# Shaping an antibody against ribosomal protein bS20

The target is bS20, a protein of the small ribosomal subunit, here from the Bacteroidota/Chlorobiota group. The site is mostly helical, with an acidic stretch beside a hydrophobic patch.

Target sequence: MANHKATKKDVRQASKRREANRYYGKTTRNAIRDQKALTDEAAYDEKLPLTISMIDKLAKRGVIHKNKAANLKSKLARKTSLKTA

Starting antibody Fv: VH: EVQLLESGGGLVQPGGSLRLSCAASGFNIDDYSMSWVRQAPGKGLEWVSSISSGDGSIYYADSVKGRFTISRDNSKNTLYLQMNSLRAEDTAVYYCARHFNLTPGSGGAMGVWGQGTTVTVSS VL: QAVLTQPASLSASPGASASLTCTLRSGNKGVMPVIYWYQQKPGSPPQYLLRYLSDSIKQQGSGVPSRFSGSKDASANAGILLISGLQSEDEADYYCMITQGGARVFGGGTKLTVL

Backbone model:
């Protein structure tokens, strides 16, 4: 039994968390890329809250810093910052 | 100056047809997503149909699907709504609206509105 | 399809604040959509006011006074239009709207009376 450093359970849980965080990071980056590619206004507006929620969850999980999350969201919001008549 | 002017409203019997026009000035109509929104007397706003500036996708409210057709003629800078099989519940003021554009897309907000044209469906 | 419910009327005094709610029912997946707000005065077409998703993702319409603002109450599944420093010219009908599957869905509207 590992009894003088980290336990075997602690090592497995840490590895599981790293793999999950990599998965969520990749999935969120893909969602951001897909969001930026949307040209249909209804699709953009409908999808935007979901993409923002994914970014916020990354920050809550500690995968990214809150400042990076704010920057990513700001860039997506600038895509919706429109020519006002 | 950006303007939208609706026309073609009138009195029609149930089962009849009308074509509404929305003449645009101050911008090219194919550069913007466009919508028709209606308002029955004393009632709220109801979205009817939209045509997207991007891929030209067309959307209809369930209440008008199969009866109404949105289209545009870029050479005349005009949006149309062909209304067939009209019913009493189609009685409303019909507004033409221009959406904001995103780069390279468009937004959801309707930023420019016409004054409306009145359709009355009555026997 | 989502349904947006607004109270039919609301009254408030000049100089006070009004909080106009737009409650989303059906089709809610725990994520509030972008809420669009429009003002309509009698005999006139609607006019775009603002849109709101969050304090970091919002947009004021051109020429719309800063006393108009958006917020939300996620626990009530509601968007909120806040009007502070009410003026007599704010007396109007107010509509919320969302987009869904290419469609636009309006709320039933709130008549705001300033008295």
């Amino acid at each position: 039994m590992a009894n003088h450093k980290a336990t075997k359970k602690d090592v497995r849980q840490a590895s599981k968390r790293r793999e999950a965080n990599r998965y969520y990071g990749k999935t969120t980056r893909n969602a951001i890329r897909d969001q930026k590619a949307l040209t249909d206004e209804a699709a953009y507006d409908e999808k935007l809250p979901l993409t923002i929620s994914m970014i916020d969850k990354l920050a809550k999980r500690g995968v990214i810093h809150k400042n990076k999350a704010a920057n990513l969201k700001s860039k997506l919001a600038r895509k919706t910052s429109l020519k006002t008549a | 100056e950006v303007q939208l002017l609706e026309s073609g409203g009138g009195l029609v019997q149930p089962g009849g047809s009308l074509r509404l026009s929305c003449a645009a000035s101050g911008f090219n109509i194919d550069d913007y997503s466009m919508s028709w929104v209606r308002q029955a007397p004393g009632k709220g706003l109801e979205w009817v149909s939209s045509i997207s500036s991007g891929d030209g996708s067309i959307y209809y409210a369930d209440s008008v699907k199969g009866r109404f057709t949105i289209s545009r003629d870029n050479s005349k800078n005009t949006l149309y709504l062909q209304m067939n099989s009209l019913r009493a519940e189609d009685t409303a003021v019909y507004y033409c609206a221009r959406h904001f554009n995103l780069t390279p897309g468009s937004g959801g907000a309707m930023g420019v509105w016409g004054q409306g044209t009145t359709v009355t469906v009555s026997s | 399809q989502a349904v947006l419910t607004q109270p039919a009327s609301l009254s408030a005094s000049p100089g006070a604040s009004a909080s106009l709610t737009c409650t989303l029912r059906s089709g809610n997946k725990g994520v509030m959509p972008v809420i669009y707000w429009y003002q309509q005065k009698p005999g006139s077409p609607p006019q775009y006011l603002l849109r709101y998703l969050s304090d970091s993702i919002k947009q004021q319409g051109s020429g719309v006074p800063s006393r108009f603002s958006g917020s939300k109450d996620a626990s009530a599944n509601a968007g909120i239009l806040l009007i502070s420093g009410l003026q007599s010219e704010d007396e109007a009908d107010y509509y919320c709207m969302i987009t869904q599957g290419g469609a636009r869905v309006f709320g039933g509207g709130t008549k705001l009376t300033v008295l």

Numbering runs sequentially along each chain. Antibody residues carry VH or VL, and unprefixed residues belong to the target. All structures and outcomes here come from computation, not from an assay.

Initially, VH S52 and VH S33 hydrogen-bond to D40 and E41 respectively, VL Y36 bonds to D45, and nonpolar VL side chains cover the patch around P49. Each step modifies the running best.

## The VH CDR3 loop and the VL residues facing D45

Step 1 makes the swap VH N101H, at an asparagine with no lasting target contact. The variant is probably indistinguishable from the running best in predicted affinity and is set aside. Histidine only grazes E41, apparently adding little.

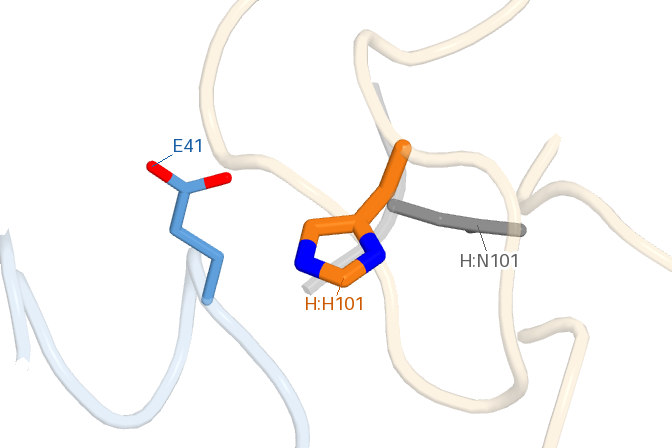
VH N101H near E41, with the old binder overlaid on the new pose (old side chain gray, new one orange, target residues blue). Here and below, any dashes link polar atoms that lie close in one sampled model; the text counts only contacts that most of the models share.

Step 2, VH P104G, replaces a proline that brushes K79. Predicted affinity goes up, and the swap is kept. Glycine holds no contact itself, but the pose moves: VH L102 settles against T39 and E41, and VL V34 against D45. Removing proline's backbone constraint may let the loop place its other residues better.

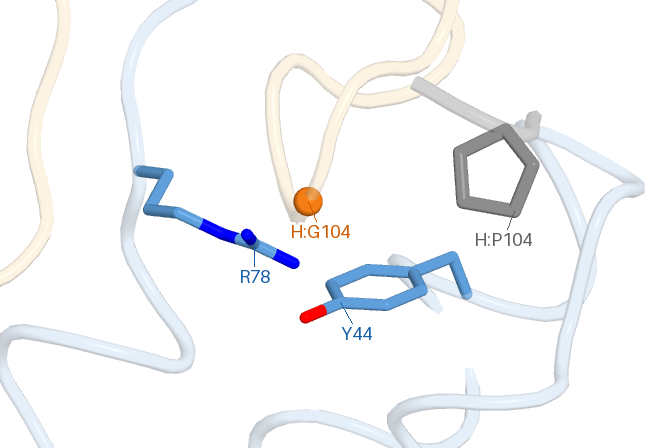
VH P104G with Y44 and R78, the old binder overlaid on the new pose.

Step 3, VL Y36F, removes the hydroxyl that hydrogen-bonds to D45. The variant is modelled as an equivalent binder, so tyrosine stays. The ring still rests on D45, and a new salt bridge from VL R104 to E41 may offset the lost bond.

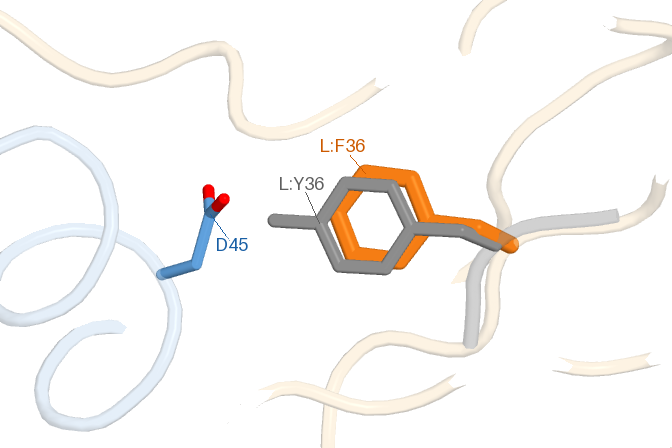
VL Y36F beside D45.

Step 4 combines VH T103V, VH G105I and VH G107H. Of the old residues, only VH G107 reaches the target, skimming E41 and D45. Affinity is estimated to be lower than the running best's, and the swaps are dropped. The isoleucine meets Y44, the histidine makes only light contact, and the valine makes none. The pose changes and VH L102 leaves T39 and E41, so the added bulk may displace the loop, though no single swap can be blamed.

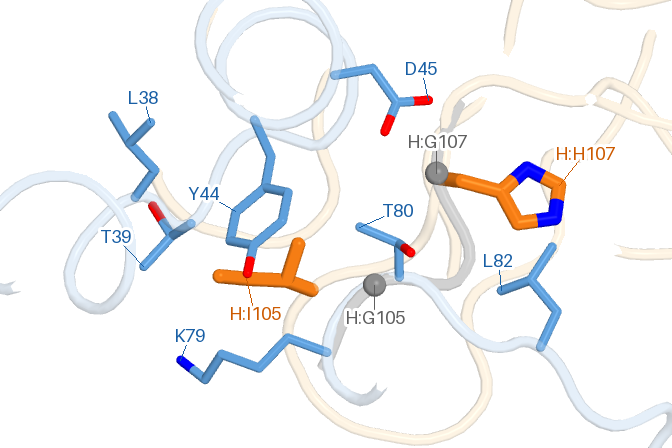
VH G105I and VH G107H near Y44, D45 and T80, the old binder overlaid on the new pose.

Step 5, VH L102I, alters a leucine that lies against T39, E41 and Y44 and bonds to E41 through its backbone. Predicted binding is probably unchanged, and leucine stays. In a shifted pose, isoleucine sits against T80 and S81, apparently trading one resting place for a comparable one.

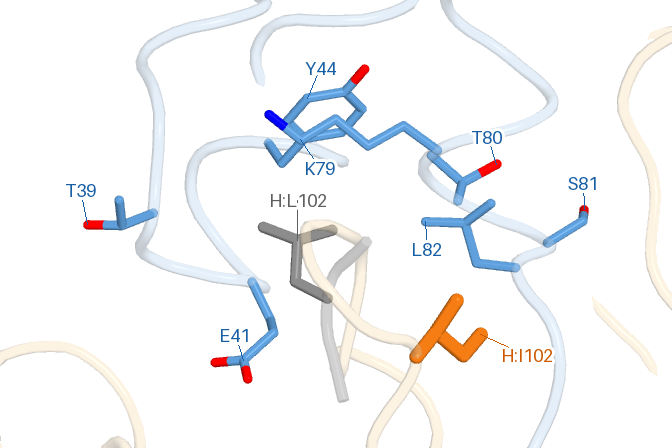
VH L102I with T39, E41, Y44, T80 and S81.

Step 6, VH S106G, removes a side chain that lightly touches D45 and T80. Computed affinity rises, and the swap is carried forward. Glycine merely skims E41 and D45, while VL R51 comes against D45 and some contacts elsewhere lapse. The benefit may lie in backbone freedom or extra room.

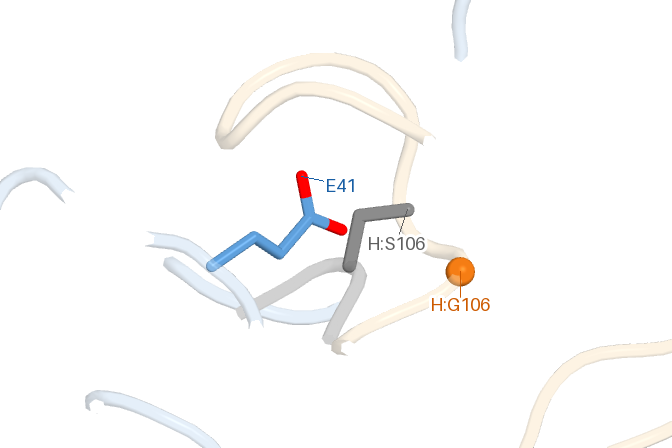
VH S106G near E41, the old binder overlaid on the new pose.

Step 7, VL V34I, enlarges a valine resting on D45. The variant is modelled as an improved binder and becomes the running best. Isoleucine keeps that contact, and the VH G108 backbone hydrogen-bonds to D45, although VL R51 loses its packing there. The extra carbon may seat the aspartate more snugly.

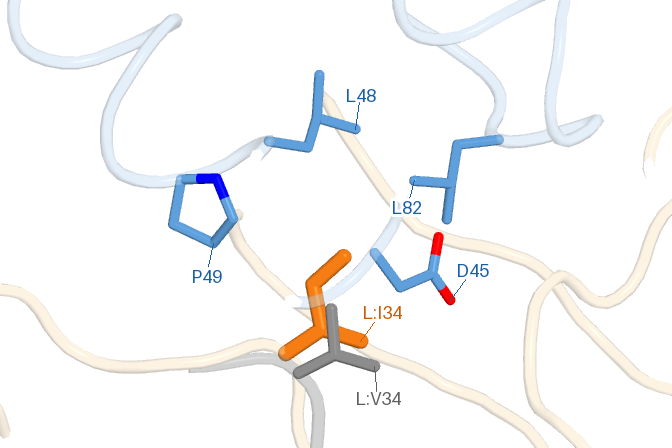
VL V34I with D45, L48, P49 and L82.

## Both CDR3 loops along the acidic helix

Step 8 combines VH N101H, VH G108P and VL T99I. Beforehand, the asparagine grazes E41, the glycine backbone bonds to D45, and the threonine rests on A42. Affinity is estimated to be higher, and all three swaps are kept.

Histidine has no stable contact. Proline gives up the backbone bond but lies against E41, A42 and D45, while isoleucine spans A42 and E46. VH Y59 gains a hydrogen bond to D40, although the like-charged VH D55 also draws near D40. Better nonpolar coverage around the small A42 is a plausible reason, but this step cannot divide the credit.

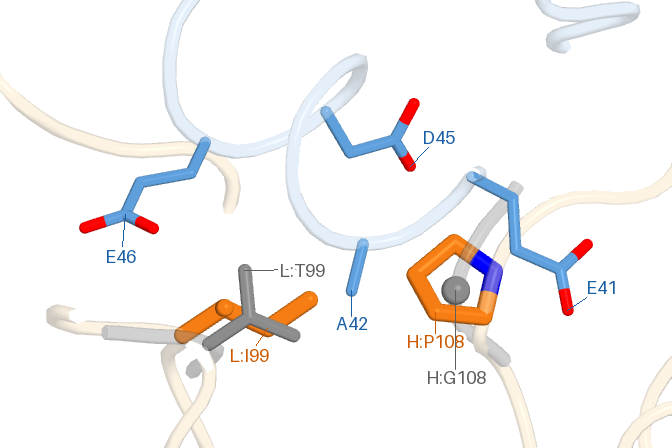
VH G108P and VL T99I with E41, A42, D45 and E46.

Step 9, VH F100V, shrinks a phenylalanine that just reaches E41. The prediction is probably no tighter or looser, so phenylalanine stays. Valine meets L82 and its neighbours engage K79 and K83, while VH P108 leaves A42. New contacts need not bring a net gain.

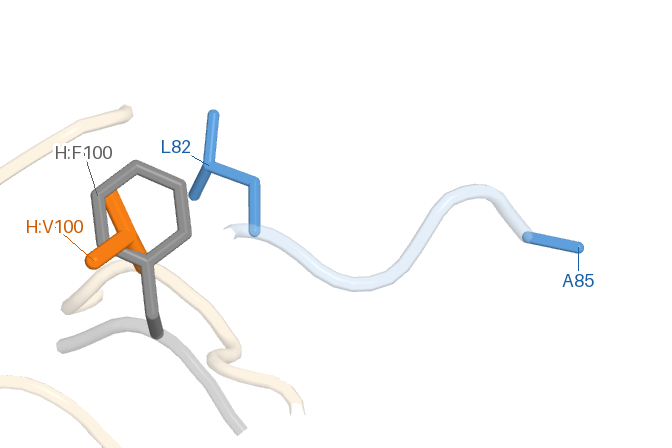
VH F100V with L82 and A85.

Step 10, VL R104V, replaces an arginine in glancing contact with A42. Predicted affinity falls sharply, and the swap is rejected. Valine holds no contact, and the hydrogen bonds from VH Y59 to D40 and VH H99 to E41 disappear. Arginine's slight contact does not explain so large an effect. Its charge may complement the acidic stretch, or it may support neighbouring loops.

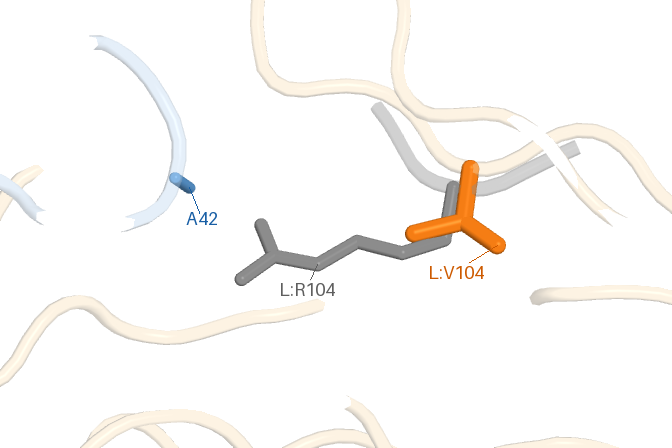
VL R104V near A42.

Step 11, VH G107V, adds a side chain where glycine skims E41, D45 and T80. The variant is modelled as equivalent to the running best and is not kept. Valine only brushes E41 and D45, and VL R51 loses its bond to the T80 backbone. A shift in pose seems to absorb the bulk.

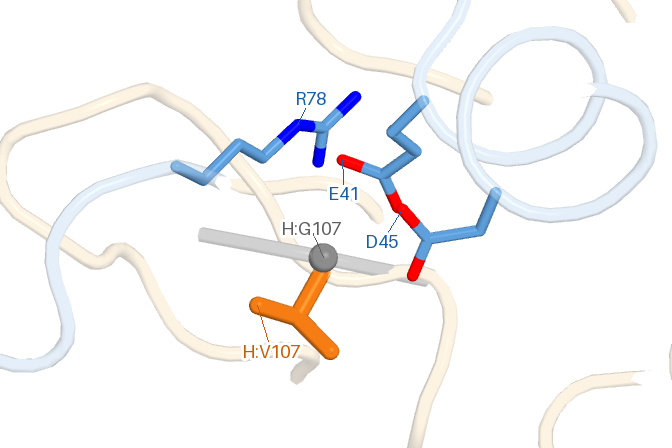
VH G107V with E41, D45 and R78.

Step 12 combines VH G106S, VH P108G and VL Q100H. The old glycine grazes T80 and S81, the proline covers E41, A42 and D45, and the glutamine brushes E46. Estimated affinity is lower, so the running best stands. All three new residues touch only lightly, the pose moves, and VH Y59 and VH H99 lose their bonds to D40 and E41. Undoing step 6 may contribute, but its effect is not isolated here.

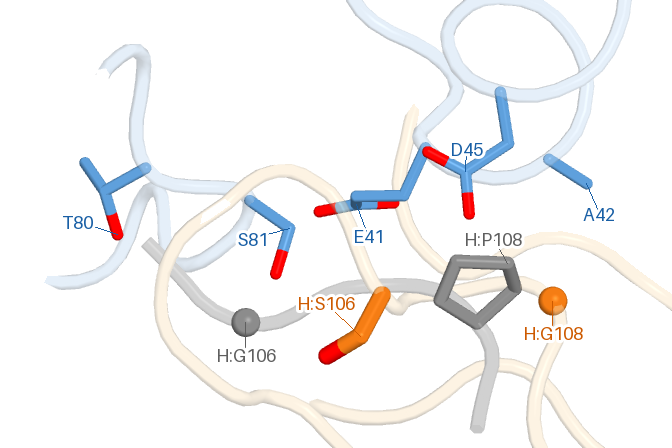
VH P108G and VH G106S with E41, A42, D45, T80 and S81.

## Around A42, D45 and E46

Step 13 makes VH P108K, VL Y36P and VL R51N. All three old residues engage D45: proline by packing, tyrosine by a hydrogen bond, and the framework arginine by a salt bridge, with further contacts to T80 and L82. Binding is predicted to be far looser, and the swaps are discarded.

In the altered pose, lysine forms a salt bridge with E41 and a backbone bond to D45, but both VL replacements lose touch with the target. Dismantling the surroundings of D45 probably outweighs the new charge pair, and proline may also distort the VL backbone.

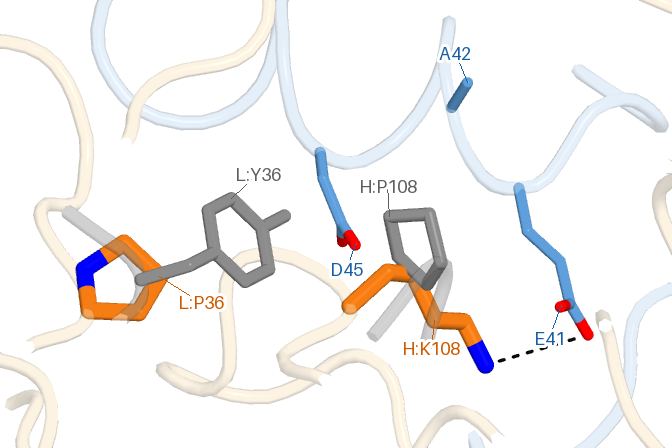
VH P108K and VL Y36P with E41, A42 and D45.

Step 14 makes VH P108G alone, removing the ring that covers E41, A42 and D45. Computed affinity is flat, and proline stays. Glycine restores the backbone bond to D45 and VH L102 reaches T39 and Y44, perhaps compensating for the lost packing. Proline thus seems dispensable to the gain in step 8. VH Y59 again lets go of D40, so that loss alone is unlikely to explain steps 10 and 12.

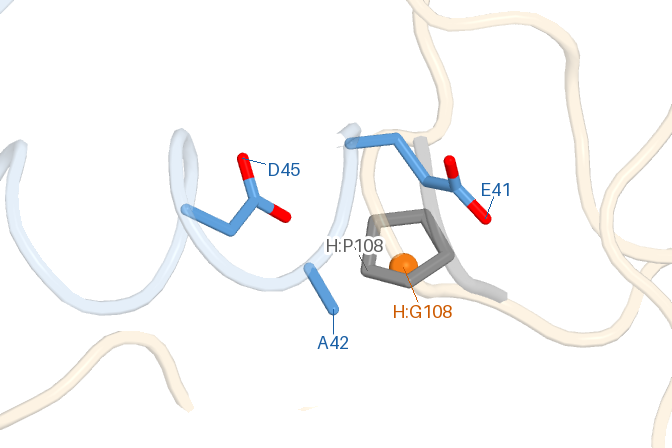
VH P108G with E41, A42 and D45.

Step 15, VL I99R, replaces the isoleucine lying against A42 and E46. The variant is modelled as a severely compromised binder and is dropped. No reliable pose emerges, so contacts cannot supply a reason. A long, charged side chain may simply not fit here, despite the acidic neighbours.

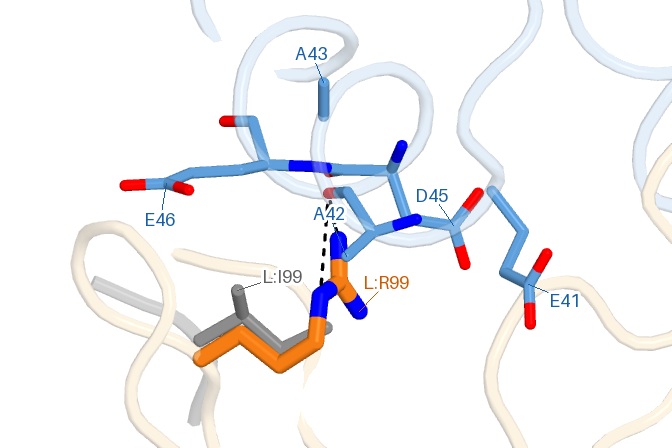
VL I99R with E41, A42, A43, D45 and E46.

Step 16, VL Q100K, changes the glutamine that brushes E46. Affinity is estimated to be close to the running best's, and glutamine stays. Lysine likewise only grazes E46 and forms no salt bridge, which may be why its charge adds little.

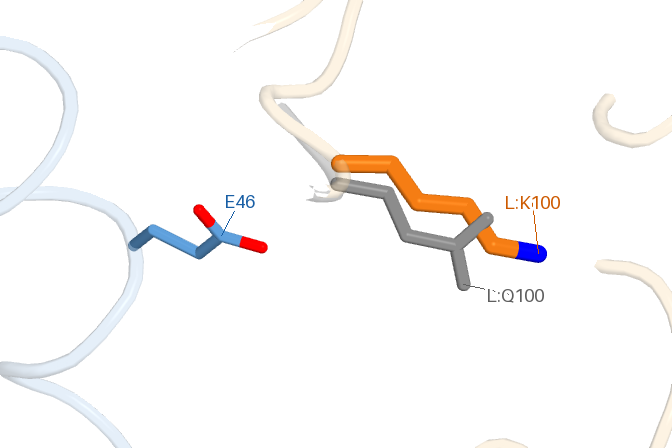
VL Q100K near E46.

## The whole interface

The overall best is the design from step 8, predicted to bind far better than the start, with a confidently modelled interface. It carries VH N101H, VH P104G, VH S106G, VH G108P, VL V34I and VL T99I.

Final design: VH: EVQLLESGGGLVQPGGSLRLSCAASGFNIDDYSMSWVRQAPGKGLEWVSSISSGDGSIYYADSVKGRFTISRDNSKNTLYLQMNSLRAEDTAVYYCARHFHLTGGGGPAMGVWGQGTTVTVSS VL: QAVLTQPASLSASPGASASLTCTLRSGNKGVMPIIYWYQQKPGSPPQYLLRYLSDSIKQQGSGVPSRFSGSKDASANAGILLISGLQSEDEADYYCMIIQGGARVFGGGTKLTVL

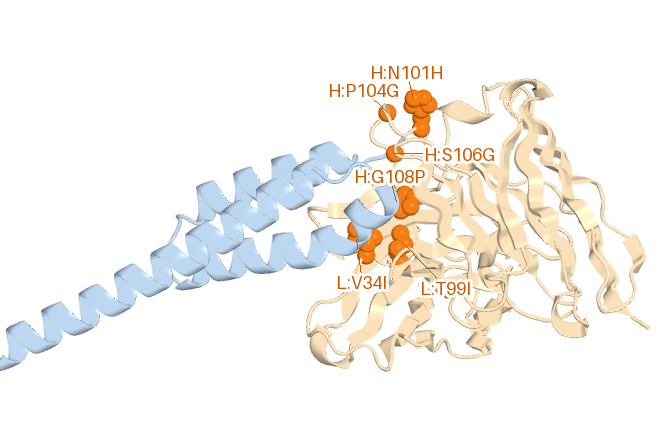
The final complex, with the target pale blue, the binder pale orange and side chains that differ from the start as orange spheres.

The predictions favor polar partners for the acidic stretch: VH S52 and VH Y59 at D40, VH S33 and VH H99 at E41, VL R51 and VL Y36 at D45, and the VL CDR3 backbone at E46. Phenylalanine also serves at VL 36 in an earlier design. Nonpolar VL V31, VL L53 and VL I57 cover the patch from P49 to L82.

They also favor isoleucine at VL 34, glycine at VH 104 and VH 106, and keeping arginine at VL 104. Isoleucine appears to suit VL 99, though its advantage over threonine is never isolated, and VH 108 accepts proline or glycine. They disfavor arginine at VL 99, adding bulk at several VH CDR3 positions together, and replacing the partners of D45 all at once. Even on this acidic surface, the predicted value of a positive charge depends on where it sits.